A nanobody against a putative pre-16S rRNA nuclease from a Thermoleophilia bacterium

Target nuclease sequence (possibly one domain of the protein): MADDPAWSEGRVLALDFGAKRTGVAVSDPTGVVVRPLEIVPKANTSDGLRTISDLIIEHDVTHIVVGLPTGLGGDETKQTAQARSFAARLRQSVTIPVSLHDERFTSKLADYTRAVTGSVASRDSLAACHVLESWMEAQRT

Starting nanobody sequence: DVQLVESGGGLVQPGGSLRLSCAASESDWIILRLAWYRQGPGEQRELVAVIWLSGRTKYADSVKGRFTISRDNAKNMVYLLMSNLRPEDTAVYYCNRGRGGPWGQGTQVTVSS

Modelled complex:
């Protein structure tokens, strides 16, 4: 059986981008627990980017992951293009790495997570927890 | 920090069953993955089963078909249901987020006639 992920590079902030509401979650330094945070309204604006920058400082974040909502079969959609544009702008605004991660169906996983944990966090931010889970698993070697 | 407390161990006969529990402390933190490990006498700690936030699971070959890891939606609990127990399953069982520690006291499972 494979061992734990080799991630040890600090806290990761995951963003489940939406034009009006962006879900947010942060990991511990080892990437094995996550906390959903308050959504960022209109993240692809000056105010939204400033809110994200404040979160980086508040939580000592060392890496950002932006979820890419691809279509069934992995096709690029309008939402995918918007997430890529947001990630590009975010990279220009922050000094830490920003990774993109292909993730689908996080909304259904968010509903599952609410049922399992009883969390009162927004659906968007629970979806961000699943972006983080998927990305951390992909770092496993 | 999320604190994890193991319970449910005991003495059972071969072929018996036990359900181990892992209680996570109440917090804003959600366990992304949780794993059960075990350490038998004179042995290294080994990974037994994993459950992820998504509900996906993985098992060590030595326990496949006999052990089931699960999550209780209402109680923020993770369980290890052990069936058809064998003497070689005798060990201290630990739940942890990963093998880097910190480790709890664990819960002893002893399979003996």

The site combined a loop and strand of the target, around Val32 to Pro36, with a helical face carrying Cys129, Glu133, Glu137 and Arg140. The nanobody's CDR1 lay along the first, with Ile30 and Leu32 pairing backbone to backbone with target Val34 and Val32. CDR2 met the helical face, and CDR3 reached the target's acidic N-terminus.

Residues are numbered sequentially along each chain, not by an antibody scheme. Every structure and binding effect here was computed, not measured. Mutations were always in the nanobody, and each round was compared with the baseline, the best design up to then.

Round 1. Ile31→Leu + Arg33→Gln, both in CDR1, was disfavored by the calculation. Ile31 had only grazed target Val32 and Val33, while Arg33 had sat near the like charge of target Arg140. Removing that charge might have helped, but the variant had no reliable pose, and neither mutation could be singled out.

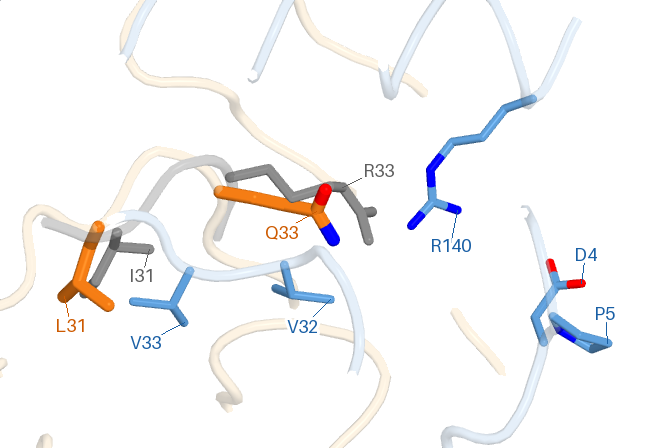
Ile31→Leu + Arg33→Gln near target Val32, Val33 and Arg140, with old side chains gray, new ones orange and target residues blue. Each close-up shows one of several predicted models, with close polar atoms joined by dashes; the description keeps to bonds found in a majority of the models.

Round 2. With Ser54→Pro in CDR2, predicted binding was weaker. Ser54 had hydrogen-bonded to target Glu133 through both backbone and side chain, and the variant could not be placed with confidence. Proline lacks a backbone NH and restricts the loop's shape, either of which could have been responsible.

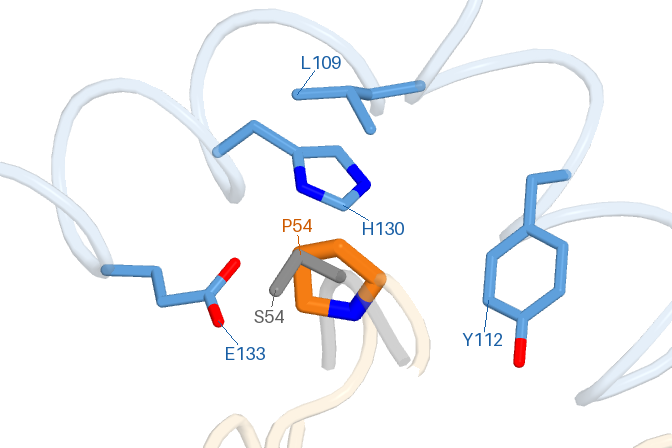
Ser54→Pro, laid onto the earlier pose, near target Tyr112 and Glu133.

Round 3. Gly55→Ser in CDR2 left predicted affinity about the same. Glycine had hardly reached target Tyr112, whereas serine packed against it and made a hydrogen bond. The nanobody's Asp28 also gained a salt bridge to target Arg35, but these additions brought no clear benefit and the baseline stood.

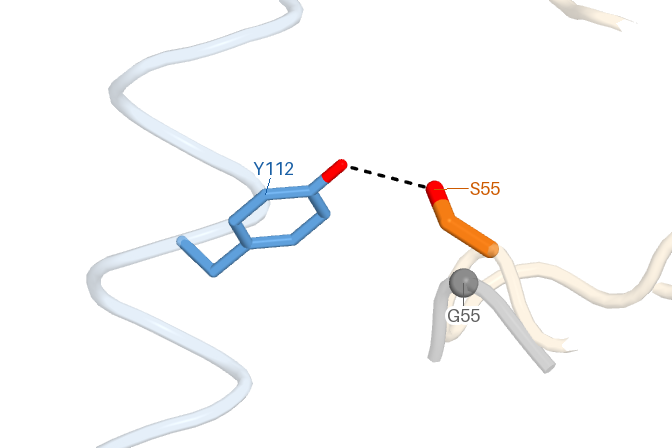
Gly55→Ser beside target Tyr112.

Round 4. Asp28→Gly + Gly55→Tyr was predicted to bind more tightly and became the baseline. In CDR1, Gly28 largely gave up the packing against target Arg35, while Tyr55 packed on target Tyr112 and Val116. The nanobody's Asn73 lost Val116, and its Arg99 lost a salt bridge to target Asp3. An aromatic ring covering hydrophobic surface was a plausible source of the gain, though the mutations were not separated.

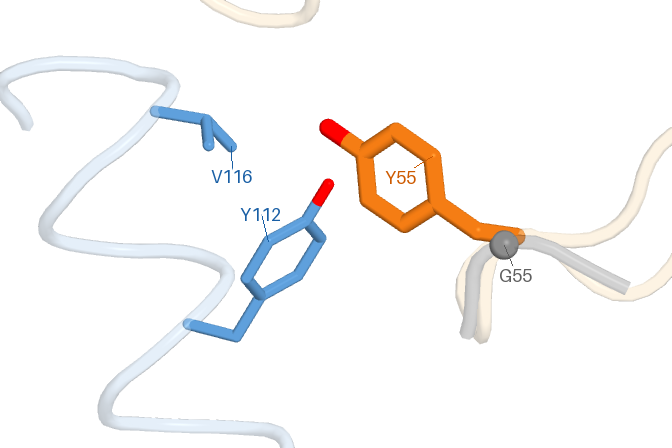
Gly55→Tyr with target Tyr112 and Val116.

Round 5. Leu53→Ala + Arg56→Lys in CDR2 came out behind in the prediction. Leu53 had packed on target Cys129, His130 and Glu133, while Arg56 only brushed Glu137 in this baseline. No dependable pose emerged, so the contacts could not show which change mattered.

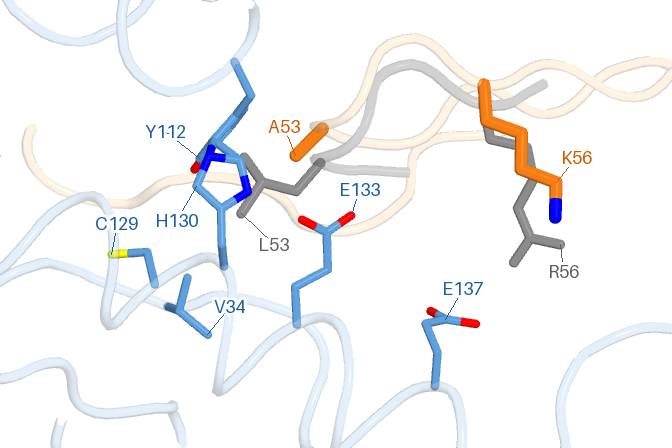
Leu53→Ala + Arg56→Lys near target Cys129, His130, Glu133 and Glu137.

Round 6. Leu32→Tyr in CDR1 made little difference to predicted binding and was not kept. Leucine had nestled among target Gly31 to Val34, Leu132 and Glu133. Tyrosine lost the backbone bond to Val32 and packed on Val34, His130 and Glu133 in a shifted pose, where the nanobody's Trp52 left Glu137. The larger ring seemed to be accommodated by rearrangement.

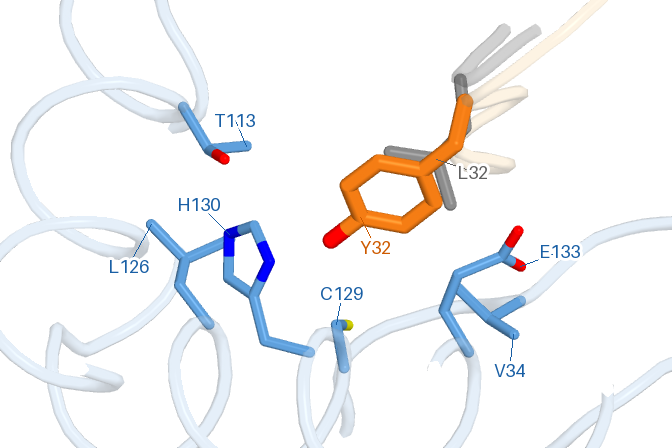
Leu32→Tyr near target Val34, His130 and Glu133, with the old binder laid onto the new pose.

Round 7. The calculation was indifferent to Ser54→Lys, and the baseline stayed. Serine had made only glancing contacts in this baseline, whereas lysine packed on target Leu109 and Tyr112. The nanobody's Arg33 gained a salt bridge to target Asp4, but Trp52 lost Glu137. Tolerance of lysine suggested that proline's problem lay in the backbone rather than the missing hydroxyl.

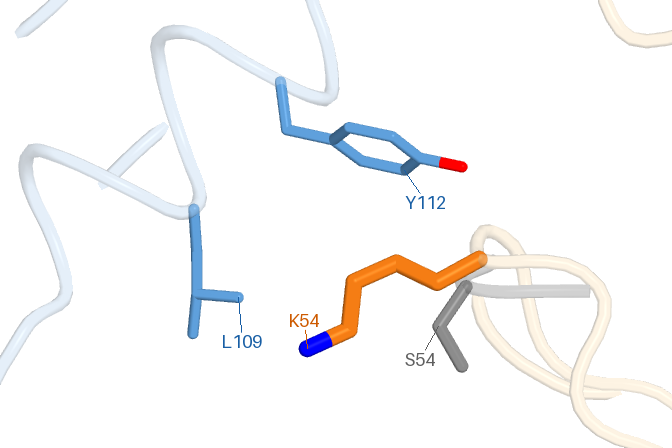
Ser54→Lys beside target Leu109 and Tyr112, with the old binder laid onto the new pose.

Round 8. Leu32→Ile was expected to reduce affinity. In place of leucine's packing and backbone bond to target Val32, there was no trustworthy pose. Since tyrosine had been tolerated, the likely difficulty was isoleucine's branching next to the backbone, which may have crowded the target's loop.

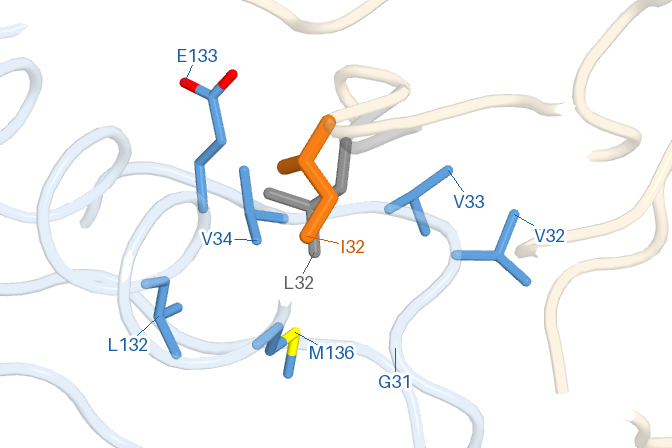
Leu32→Ile among target Val32, Val33, Val34, Leu132 and Glu133.

Round 9. Trp52→Thr + Leu53→Ser in CDR2 came out level in the prediction and was set aside. The small polar residues gave up Trp52's packing and hydrogen bond at target Glu137 and Leu53's packing on Cys129 and His130. The pose shifted, and the nanobody's Ile30 now packed on target Val34, Thr113 and Cys129, perhaps compensating.

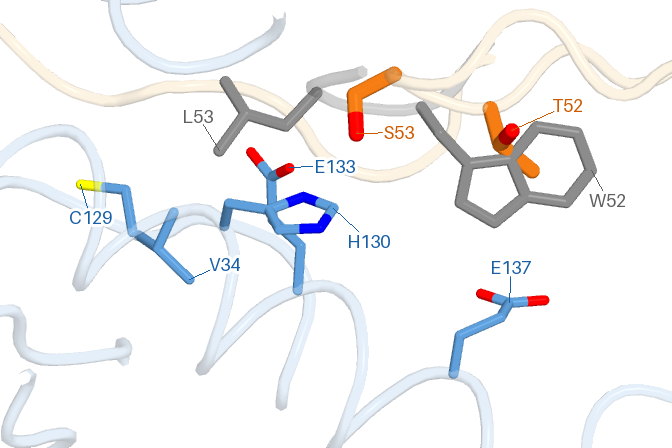
Trp52→Thr + Leu53→Ser near target Cys129, His130, Glu133 and Glu137.

Round 10. Lys58→Asn + Arg99→Ser was strongly favored by the calculation and became the baseline. Position 58 in CDR2 had no persistent target contact before or after. In CDR3, Arg99 had rested on target Trp7, whereas Ser99 packed on Asp4 and hydrogen-bonded to its backbone. The nanobody's Trp52 traded its hydrogen bond to Glu137 for packing on Met136 and Arg140. A short polar residue may have let CDR3 approach more closely, but a contribution from Asn58 could not be excluded.

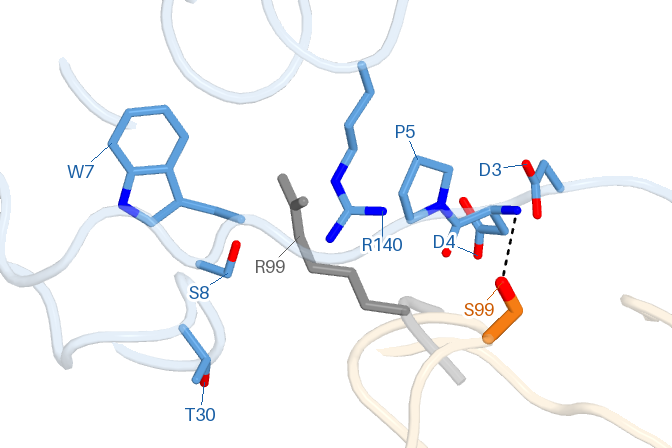
Arg99→Ser near target Asp3, Asp4, Trp7 and Thr30.

Round 11. Predicted binding was much weaker with Gly98→Tyr in CDR3. Glycine had lain just within reach of target Asp4 and Ala6, but tyrosine found no lasting partner. The pose shifted, and the nanobody's Trp52 lost Met136 and Arg140. The bulky ring probably disturbed how the loop sat.

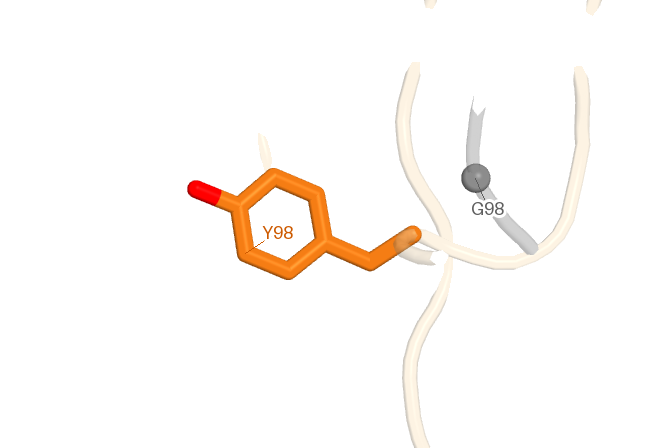
Gly98→Tyr, with the old binder laid onto the new pose and no target residue close enough to draw.

Round 12. Arg33→Ser + Gly98→Lys had no clear effect on predicted affinity and was not adopted. Arg33 had formed a salt bridge with target Asp4 and packed on Arg140, whereas Ser33 bonded through its backbone to Glu133. Lys98 formed a salt bridge with Glu137, but in the shifted pose Trp52 lost target Met136, Glu137 and Arg140. Gains and losses apparently cancelled.

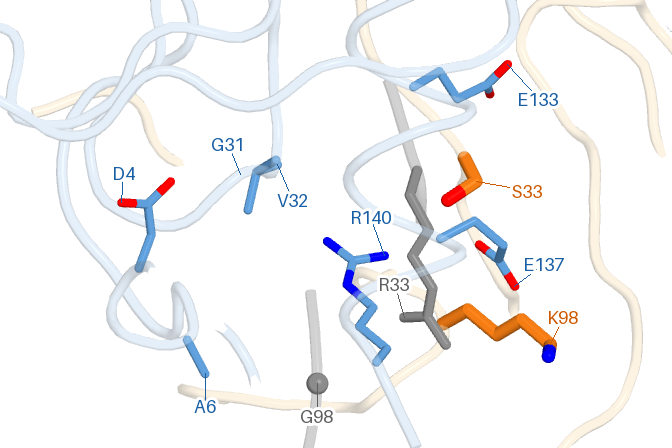
Arg33→Ser + Gly98→Lys near target Asp4, Glu133, Glu137 and Arg140.

Round 13. Trp52→Ser + Tyr55→Gly fell far behind in the prediction. Trp52 had spanned target Glu133, Met136, Glu137 and Arg140, while serine scarcely reached Glu133. Gly55 lost the packing on Tyr112. Removing both rings probably left CDR2 too little grip on the helices, although Trp52 had been replaceable in round 9, with Tyr55 present.

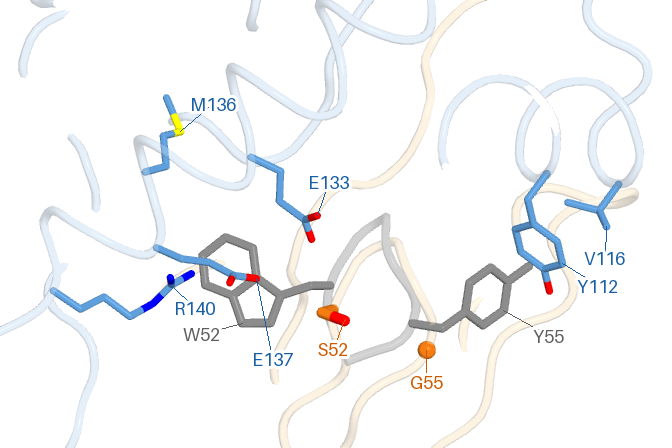
Trp52→Ser + Tyr55→Gly near target Tyr112, Glu133, Met136, Glu137 and Arg140.

Round 14. Ile30→Pro in CDR1 was predicted to bind much more weakly. Ile30 had paired backbone to backbone with target Val34, and the variant yielded no credible pose. Proline cannot donate a backbone hydrogen bond and fits poorly in a strand, so it probably broke that pairing.

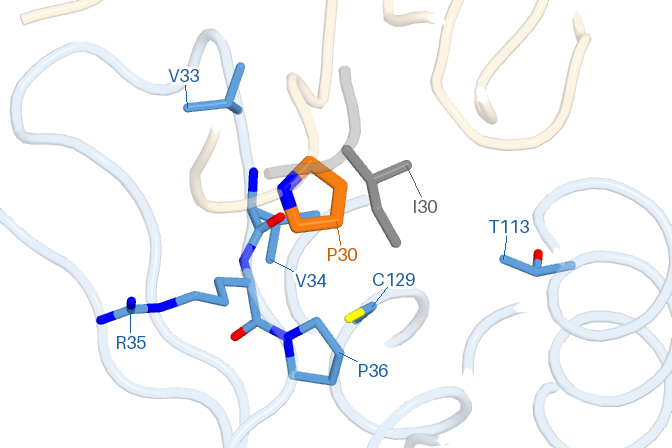
Ile30→Pro, laid onto the earlier pose, near target Val33, Val34, Arg35 and Pro36.

Round 15. The calculation disfavored Arg33→Ala. Alanine removed the like charge near target Arg140, but also the packing there and the salt bridge to Asp4. The nanobody's Leu32 lost target Val33, and Trp52 lost Met136. Arginine's contacts appeared to outweigh any repulsion, and in round 12 new bonds may have covered their loss.

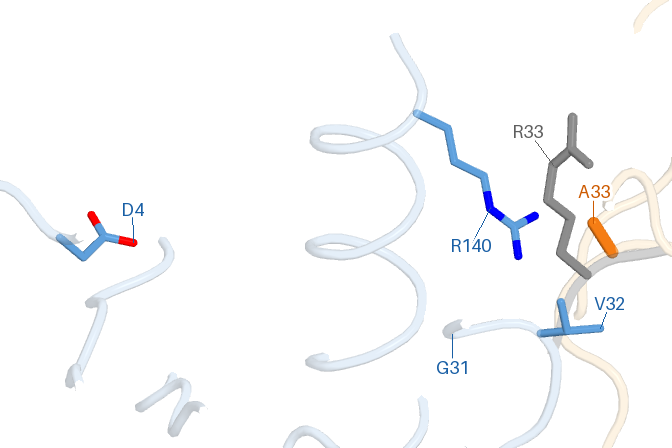
Arg33→Ala near target Asp4, Val32 and Arg140.

Round 16. Leu53→Arg was expected to enhance affinity and became the baseline. Leucine had packed on target Cys129, His130 and Glu133, whereas arginine packed on Tyr112 and Glu133 and formed a salt bridge with the latter. The pose shifted, bringing the nanobody's Ile30 onto Cys129 and moving Arg33 away from Arg140. A long cationic side chain seemed well suited to a spot that was both aromatic and acidic.

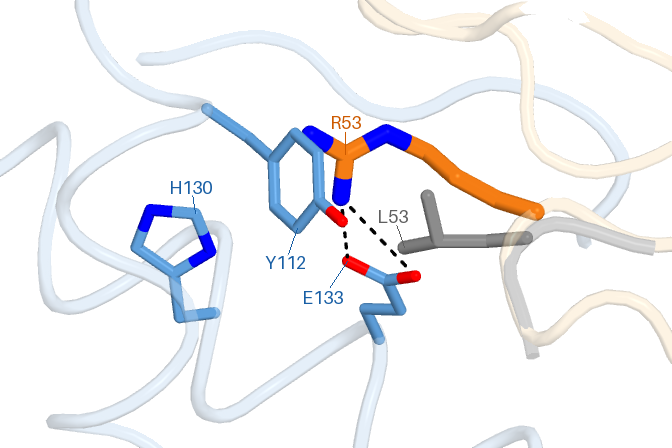
Leu53→Arg near target Tyr112, His130 and Glu133, with the old binder laid onto the new pose.

Round 17. Arg56→Ser came out ahead in the prediction and was kept. Arg56 had formed a salt bridge with target Glu137, while serine made no stable contact. The nanobody's Asn58 and Ala60 gained packing on target Met1, but contacts with a probably mobile terminus did not clearly explain the improvement.

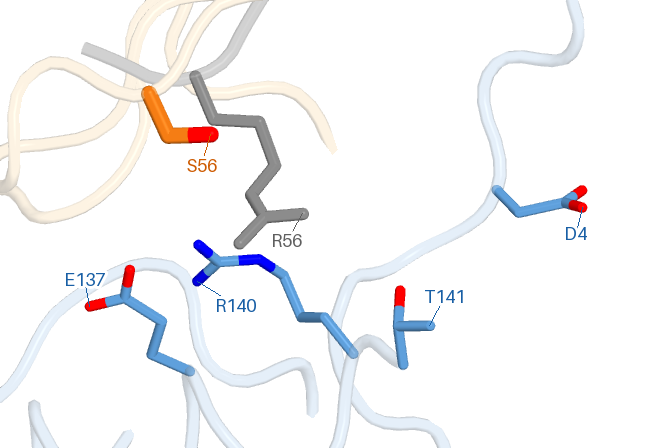
Arg56→Ser near target Glu137 and Arg140.

The best design carried Asp28→Gly + Leu53→Arg + Gly55→Tyr + Arg56→Ser + Lys58→Asn + Arg99→Ser. Its predicted binding was much stronger than the starting design's, with a confidently modelled interface.

Best design sequence: DVQLVESGGGLVQPGGSLRLSCAASESGWIILRLAWYRQGPGEQRELVAVIWRSYSTNYADSVKGRFTISRDNAKNMVYLLMSNLRPEDTAVYYCNRGSGGPWGQGTQVTVSS

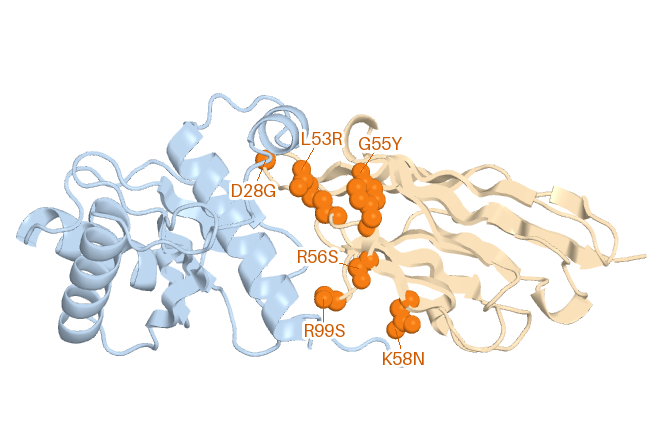
The final complex, with the target pale blue, the binder pale orange and side chains that differ from the start as orange spheres.

The predictions favored a CDR1 that paired its backbone with target Val32 and Val34, with hydrophobic Trp29, Ile30 and Leu32 packed around it. Arginine was preferred to alanine at nanobody position 33 and ended in a salt bridge with target Asp3.

On the helical face, they favored Arg53 against target Tyr112 and Glu133, with Trp52 beside Arg140 and Ser54 bonded to Glu137. Tyr55 arrived in a favored pair, though it was not among the final contacts. Small polar residues suited position 56 and, alongside Asn58, position 99, where serine ended up bonded to target Thr30.

The changes to avoid, by these predictions, were proline at 30 or 54, isoleucine at 32, tyrosine at 98, and removal of both CDR2 rings together. An extra salt bridge or hydrogen bond did not by itself ensure stronger predicted binding.